Fitting a minibinder to the helices of an EscE family co-chaperone

The target, an EscE/YscE/SsaE family type III secretion system needle protein co-chaperone from Hyphomicrobium sp., presents a largely nonpolar helical surface. Alanines lie among bulkier leucines, isoleucines and methionines, with charged side chains close by. A binder has to cover this uneven surface without crowding it or stranding a charge away from water.

Target sequence: MMTTKPEEIDFLEIQSTLRADASGSARAALEQRLEEAGRLLKRKLDAGVAPAEFTALNAMRGATEAAKEIVVTAWKRMHSTAS

The starting design is a 66-residue minibinder with three helices: SSEEAARLVKEIAKLIRKKAKIEPILREIKDLVIEAAKLSLAVPFSEEDLKRAIKKFKKILKQLKS

This is the structural model for those sequences.
Amino acid sequence: MMTTKPEEIDFLEIQSTLRADASGSARAALEQRLEEAGRLLKRKLDAGVAPAEFTALNAMRGATEAAKEIVVTAWKRMHSTAS
Amino acid sequence: SSEEAARLVKEIAKLIRKKAKIEPILREIKDLVIEAAKLSLAVPFSEEDLKRAIKKFKKILKQLKS
């Protein structure tokens, strides 16, 4: 798989989805998916993991939280009416 | 700066993909997280929002490198 192809799919999928999402329903669904991912990571961390796994999984949990904020911010910038 | 955010997102994506090879749970969520992080590069964030995102990216990157 050539690395140049994934960037087109990555940006076109989520960026296009949010740009078309006037109601905010797709934004909310993406937030829910990211929150569910964070809960899955938290459950695995709470069940106990090796120390080497803990840092990576906890970093990813933080990344899901950051991603939620970014999705909301991006959606607002795409659908901002002049305030 | 937007250049700093781009560099951080690229490094984060690289490390997340590497960790996902050995952590199956990360494989299922990596694309969504990486794609969302890339939104900060594709959409014009305010200077304040971008600075906040960069701060979060630096913390995440530090943890992924450890």

All structures here are modelled, and every effect on binding comes from a computed interface score rather than a measurement. Each round applies one or more mutations to the running best and compares the result with it.

Round 1 makes E23->D in the loop between the binder's first two helices, where the glutamate rests against the similarly charged target E53. The mutation is predicted to improve binding and is carried forward. The shorter aspartate no longer presses on target E53, though the charges remain close, and binder S40 gains contact with target I70. Easing an unfavorable contact may help, but the cause is uncertain.

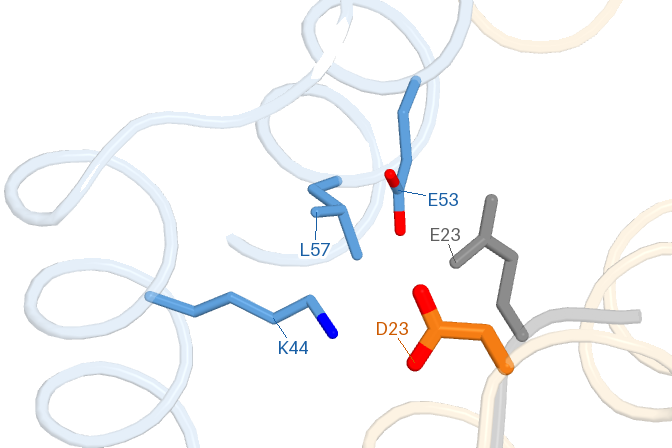
Binder E23->D near target K44, E53 and L57, with the old side chain gray, the new one orange and target residues blue. Dashes in these pictures mark polar contacts in a single prediction; some don't hold up in repeat predictions, and the text doesn't count them.

Round 2 tries V33->I in helix 2, where the valine touches target M60 and A63. The result is a far poorer predicted binder, so valine stays. Isoleucine keeps both contacts and adds target T64, but binder I25 loses target L41 and K44. In this setting, the extra methyl group may shift how the start of helix 2 sits.

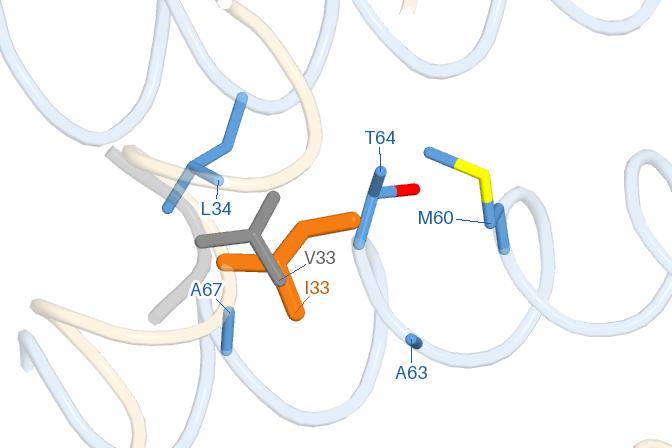
Binder V33->I among target M60, A63 and T64.

Round 3 replaces the same valine, beside target M60 and A63, with an aromatic residue through V33->F. The predicted effect is negative, and the mutation is dropped. The ring touches only target A63, and binder I25 again loses target L41 and K44. That shared loss suggests that added bulk here can disturb packing two helical turns away.

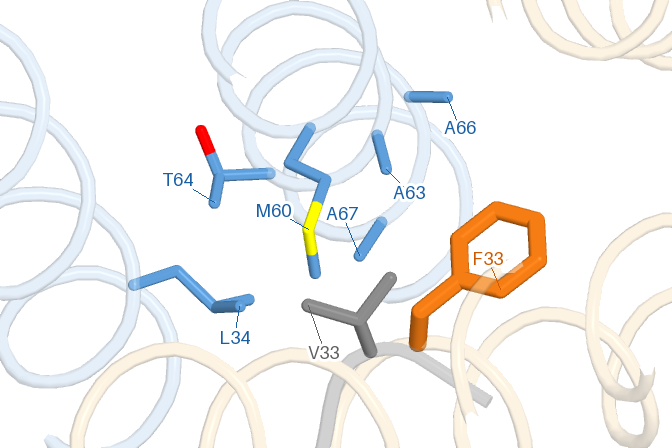
Binder V33->F with target M60, A63, T64 and A67.

Round 4 introduces A37->F in helix 2, at an alanine that only grazes target I70. This design is predicted to bind more tightly and becomes the running best. The ring spreads over target A63, A66, A67 and I70, while binder S40 and I60 give up target I70 and G62, respectively. Alanines leave low ground on a helix surface, and the large nonpolar side chain probably fills it.

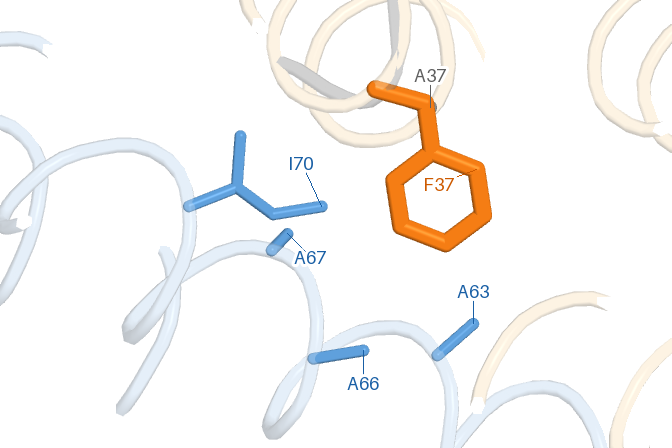
Binder A37->F facing target A63, A66, A67 and I70.

Round 5 combines K19->H/L32->G/A36->M. Binder K19 in helix 1 touches target A56, while in helix 2, L32 lies against target R33 and L34, and A36 meets target A67. The combination is inferior by the score and is set aside. Histidine keeps the lysine's contact and methionine adds target F11, I14, L34 and V71, but glycine loses the leucine's packing. Glycine also tends to destabilize helices, making it a plausible cause, although the mutations are not tested separately.

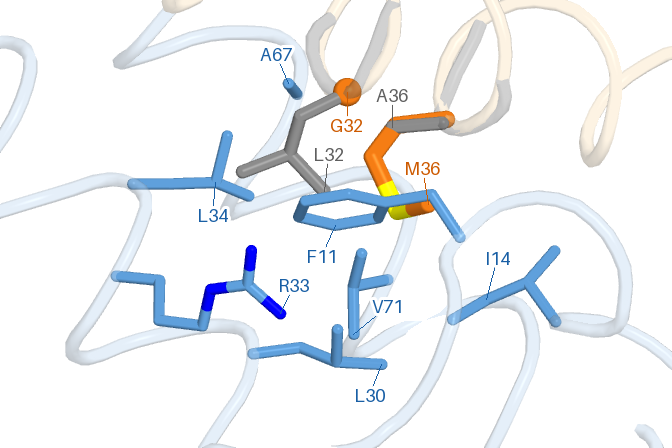
Binder A36->M and L32->G near target F11, I14, R33, L34 and A67.

Round 6 tests D49->E in helix 3, where the aspartate touches target T73. Predicted binding is essentially unchanged, so aspartate remains. The longer glutamate keeps that contact and forms a salt bridge with target R77. Such a pair may gain little more than it pays in lost hydration and side-chain freedom.

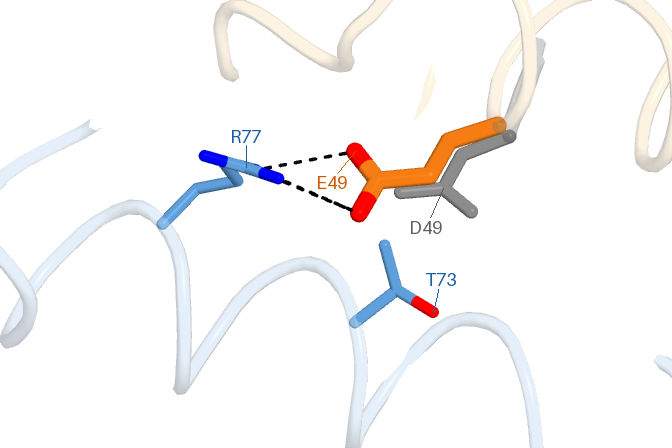
Binder D49->E beside target T73 and R77.

Round 7 applies F37->V to the ring covering target A63, A66, A67 and I70. It is predicted to impair binding severely, and phenylalanine stays. Valine only skims target A63, A67 and I70, and binder I25 loses target L41. A new backbone hydrogen bond from binder A42 to target Q15 does not compensate. Valine seems too short to fill the alanine patch.

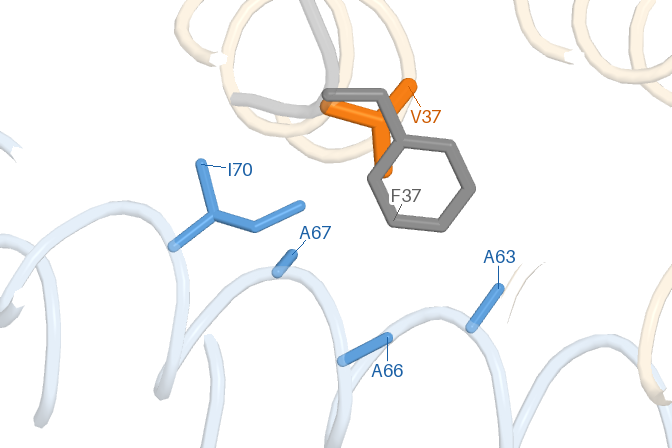
Binder F37->V opposite target A63, A66, A67 and I70.

Round 8 brings together L26->K/E35->V/D49->P. In helix 2, binder L26 sits against target L57 and M60, and E35 lightly brushes target D10, F11 and I14. Binder D49 touches target T73. The variant is far inferior by the score and is discarded. It cannot be placed reliably on the target, so there are no new contacts to read. A charge on a nonpolar patch and a proline in helix 3 could each be responsible.

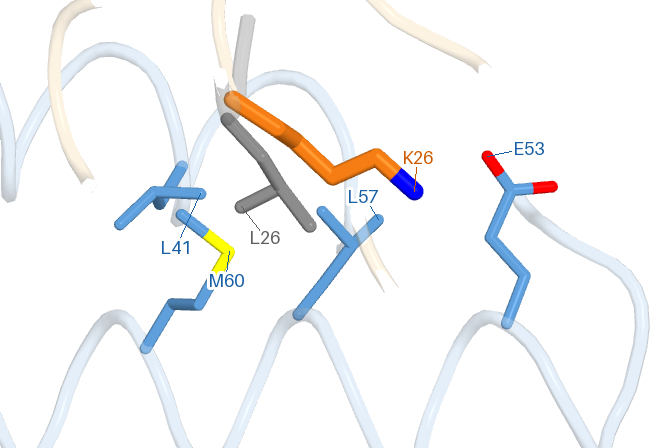
Binder L26->K with target L41, E53, L57 and M60.

Round 9 reverses a charge in helix 2 with K38->E, at a lysine touching target F11. The predicted effect is neutral, and the mutation is not kept. Glutamate contacts target L12 instead, and binder E35 gains hydrogen bonds to the backbone of target E13 and I14. This position appears to accept either charge.

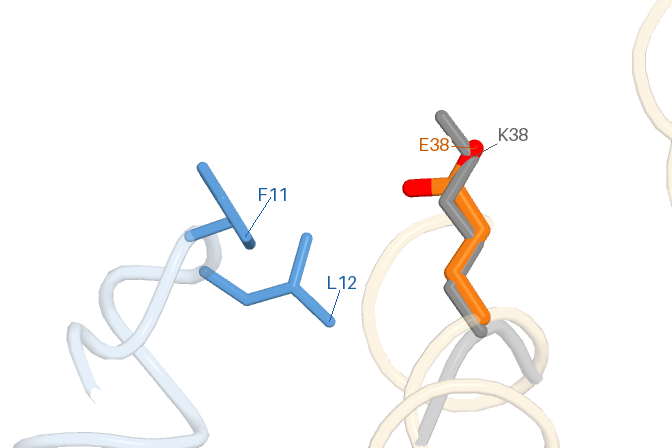
Binder K38->E next to target F11 and L12.

Round 10 makes D23->I/I60->L/L64->I. The loop aspartate lies near target E53, and in helix 3, binder I60 touches target A63 while L64 touches target A59. The score hardly separates this design from the running best, which stands. Binder I23 removes the charge repulsion and meets target E53 and L57, and binder L60 adds target A59. However, binder I64 draws back from that alanine, and binder R52 loses a salt bridge to target E69. Gains and losses may cancel.

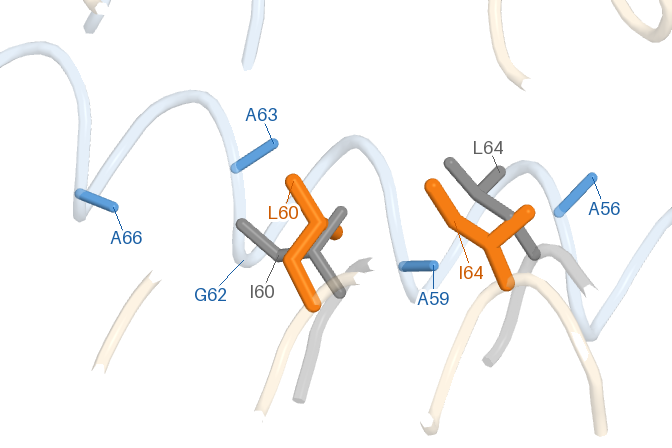
Binder I60->L and L64->I near target A59, G62 and A63.

Round 11 tries I29->T/S46->Y/F57->L. Binder I29 in helix 2 contacts target A37 and L41, S46 in the second loop just reaches target R77, and F57 in helix 3 leans on target I70. Predicted binding stays about level, and none of these mutations is adopted. Threonine meets target M60 and tyrosine lies against target R77. Leucine nearly loses target I70, which binder A53 now touches, so packing may simply be redistributed.

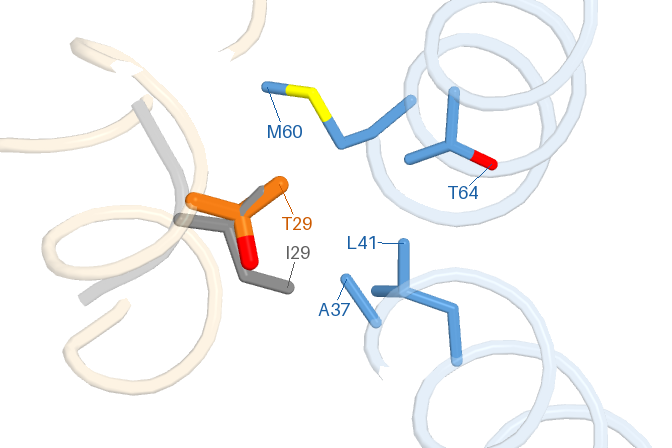
Binder I29->T among target A37, L41, M60 and T64.

Round 12 uses F57->Y to add a hydroxyl to the helix 3 ring that contacts target I70. The variant is an equivalent predicted binder, so phenylalanine is retained. Tyrosine makes only marginal contact with target I70, and binder F37 loses its own contact there. Close packing on this isoleucine seems to be at least partly dispensable.

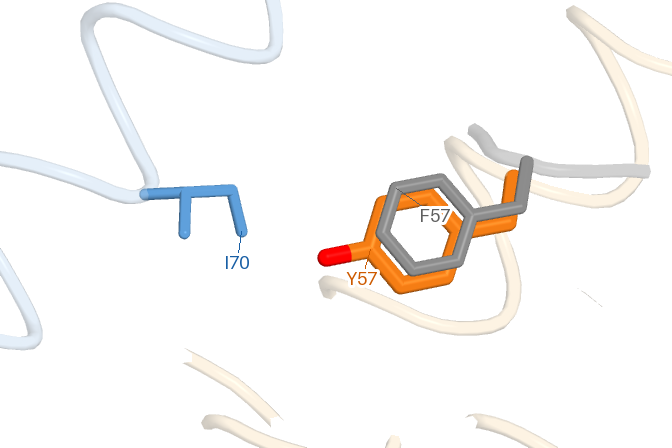
Binder F57->Y beside target I70.

Round 13 makes F37->L, putting an aliphatic side chain in place of the ring over target A63, A66, A67 and I70. Little change in binding is predicted, and the running best keeps F37. Leucine covers target A66 and A67, while binder S40 and I60 regain target I70 and G62. Taken with alanine and valine, this suggests that the position needs nonpolar reach more than aromaticity.

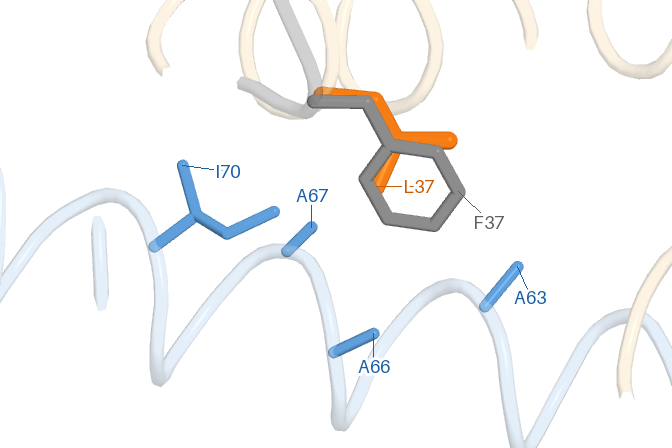
Binder F37->L facing target A63, A66, A67 and I70.

Round 14 tests K56->R in helix 3, where the lysine lies on target A66 and forms a salt bridge with target E69. The two designs are comparable by the score, and lysine stays. Arginine makes the same contacts, so either long, positive side chain probably serves.

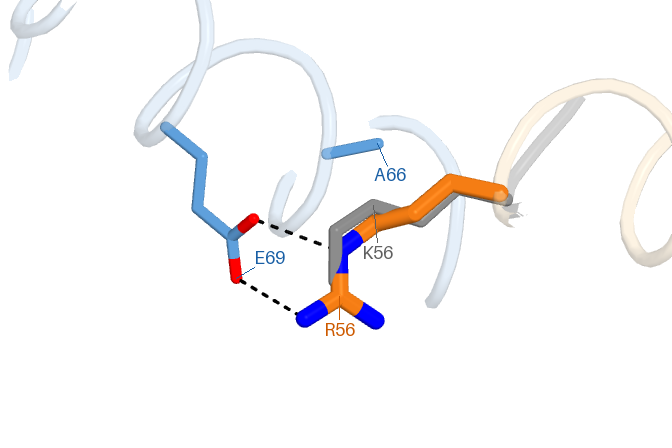
Binder K56->R with target A66 and E69.

Round 15 combines D23->Y/V33->I/D49->E. Beforehand, binder D23 is near target E53, V33 touches target M60 and A63, and D49 touches target T73. The combination is a better predicted binder, and all three mutations are carried forward. Tyrosine lies against target E53 and A56 without charge repulsion, isoleucine meets target A63 and T64, and glutamate adds a salt bridge to target R77. Binder I25 gains target L57, while binder K19 loses target A56.

No single mutation can take the credit. Alone, D49->E is neutral by the score, and V33->I is strongly unfavorable in round 2. Here binder I25 keeps its contacts, so the changed surroundings, including binder Y23 and F37, may let helix 2 accommodate the isoleucine.

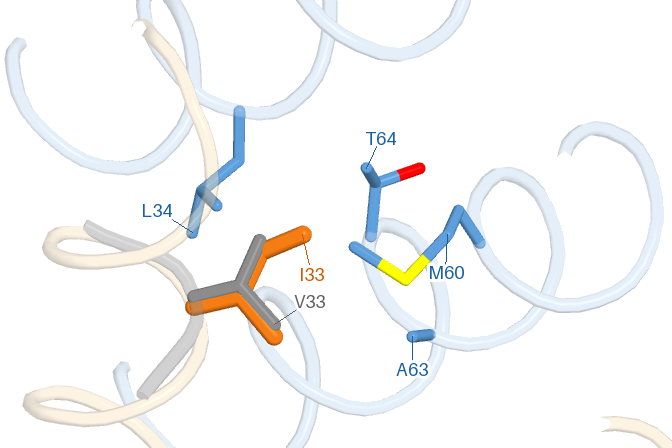
Binder V33->I near target L34, M60, A63 and T64.

Round 16 introduces I33->K at the helix 2 residue now touching target A63 and T64. The variant is predicted to bind more weakly, and isoleucine stays. Lysine reaches target M60 and T64 but leaves target A63, and binder K56 packs less closely against target E69. The likely cost is a charge placed in mostly nonpolar surroundings.

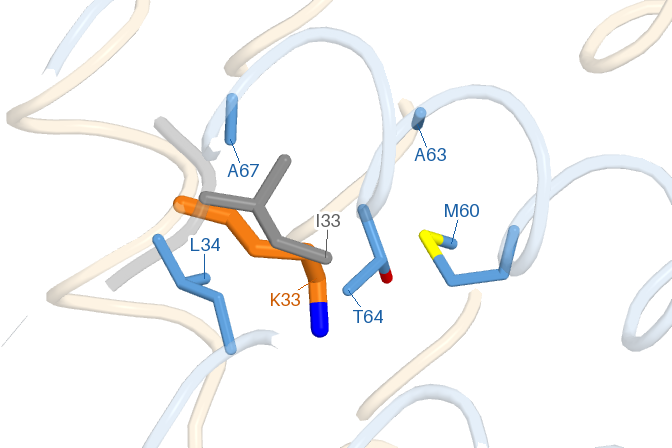
Binder I33->K among target M60, A63 and T64.

The best design overall comes from round 15, differs from the start by E23->Y/V33->I/A37->F/D49->E, and is far superior to it by the score, with a confidently modelled interface: SSEEAARLVKEIAKLIRKKAKIYPILREIKDLIIEAFKLSLAVPFSEEELKRAIKKFKKILKQLKS

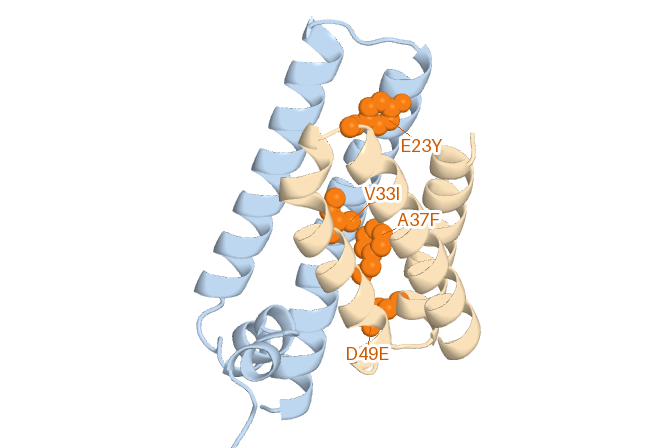
The final complex, with the target pale blue, the binder pale orange and side chains that differ from the start as orange spheres.

Against this target, the predictions favor a continuous nonpolar face on binder helix 2. Binder I25, L26 and I29 cover the region around target L41, L57 and M60, binder L32 meets target R33 and L34, and binder L39, with V43 and F45 in the following loop, surrounds target A74. The clearest preference is at binder position 37, where phenylalanine or leucine reaches the target's alanine patch and alanine or valine falls short. Binder position 33 suits valine or, depending on its surroundings, isoleucine, while phenylalanine and lysine are disfavored.

Around that face, the favored design has tyrosine at binder position 23 beside target E53, glutamate at 49 opposite target R77, and lysine at 56, interchangeable with arginine, opposite target E69. Binder positions 38 and 57 tolerate the changes tried, and extra polar contacts alone bring no clear predicted gain. On the weaker evidence of combined mutations, the predictions also argue against lysine at binder position 26, glycine at 32 and proline at 49.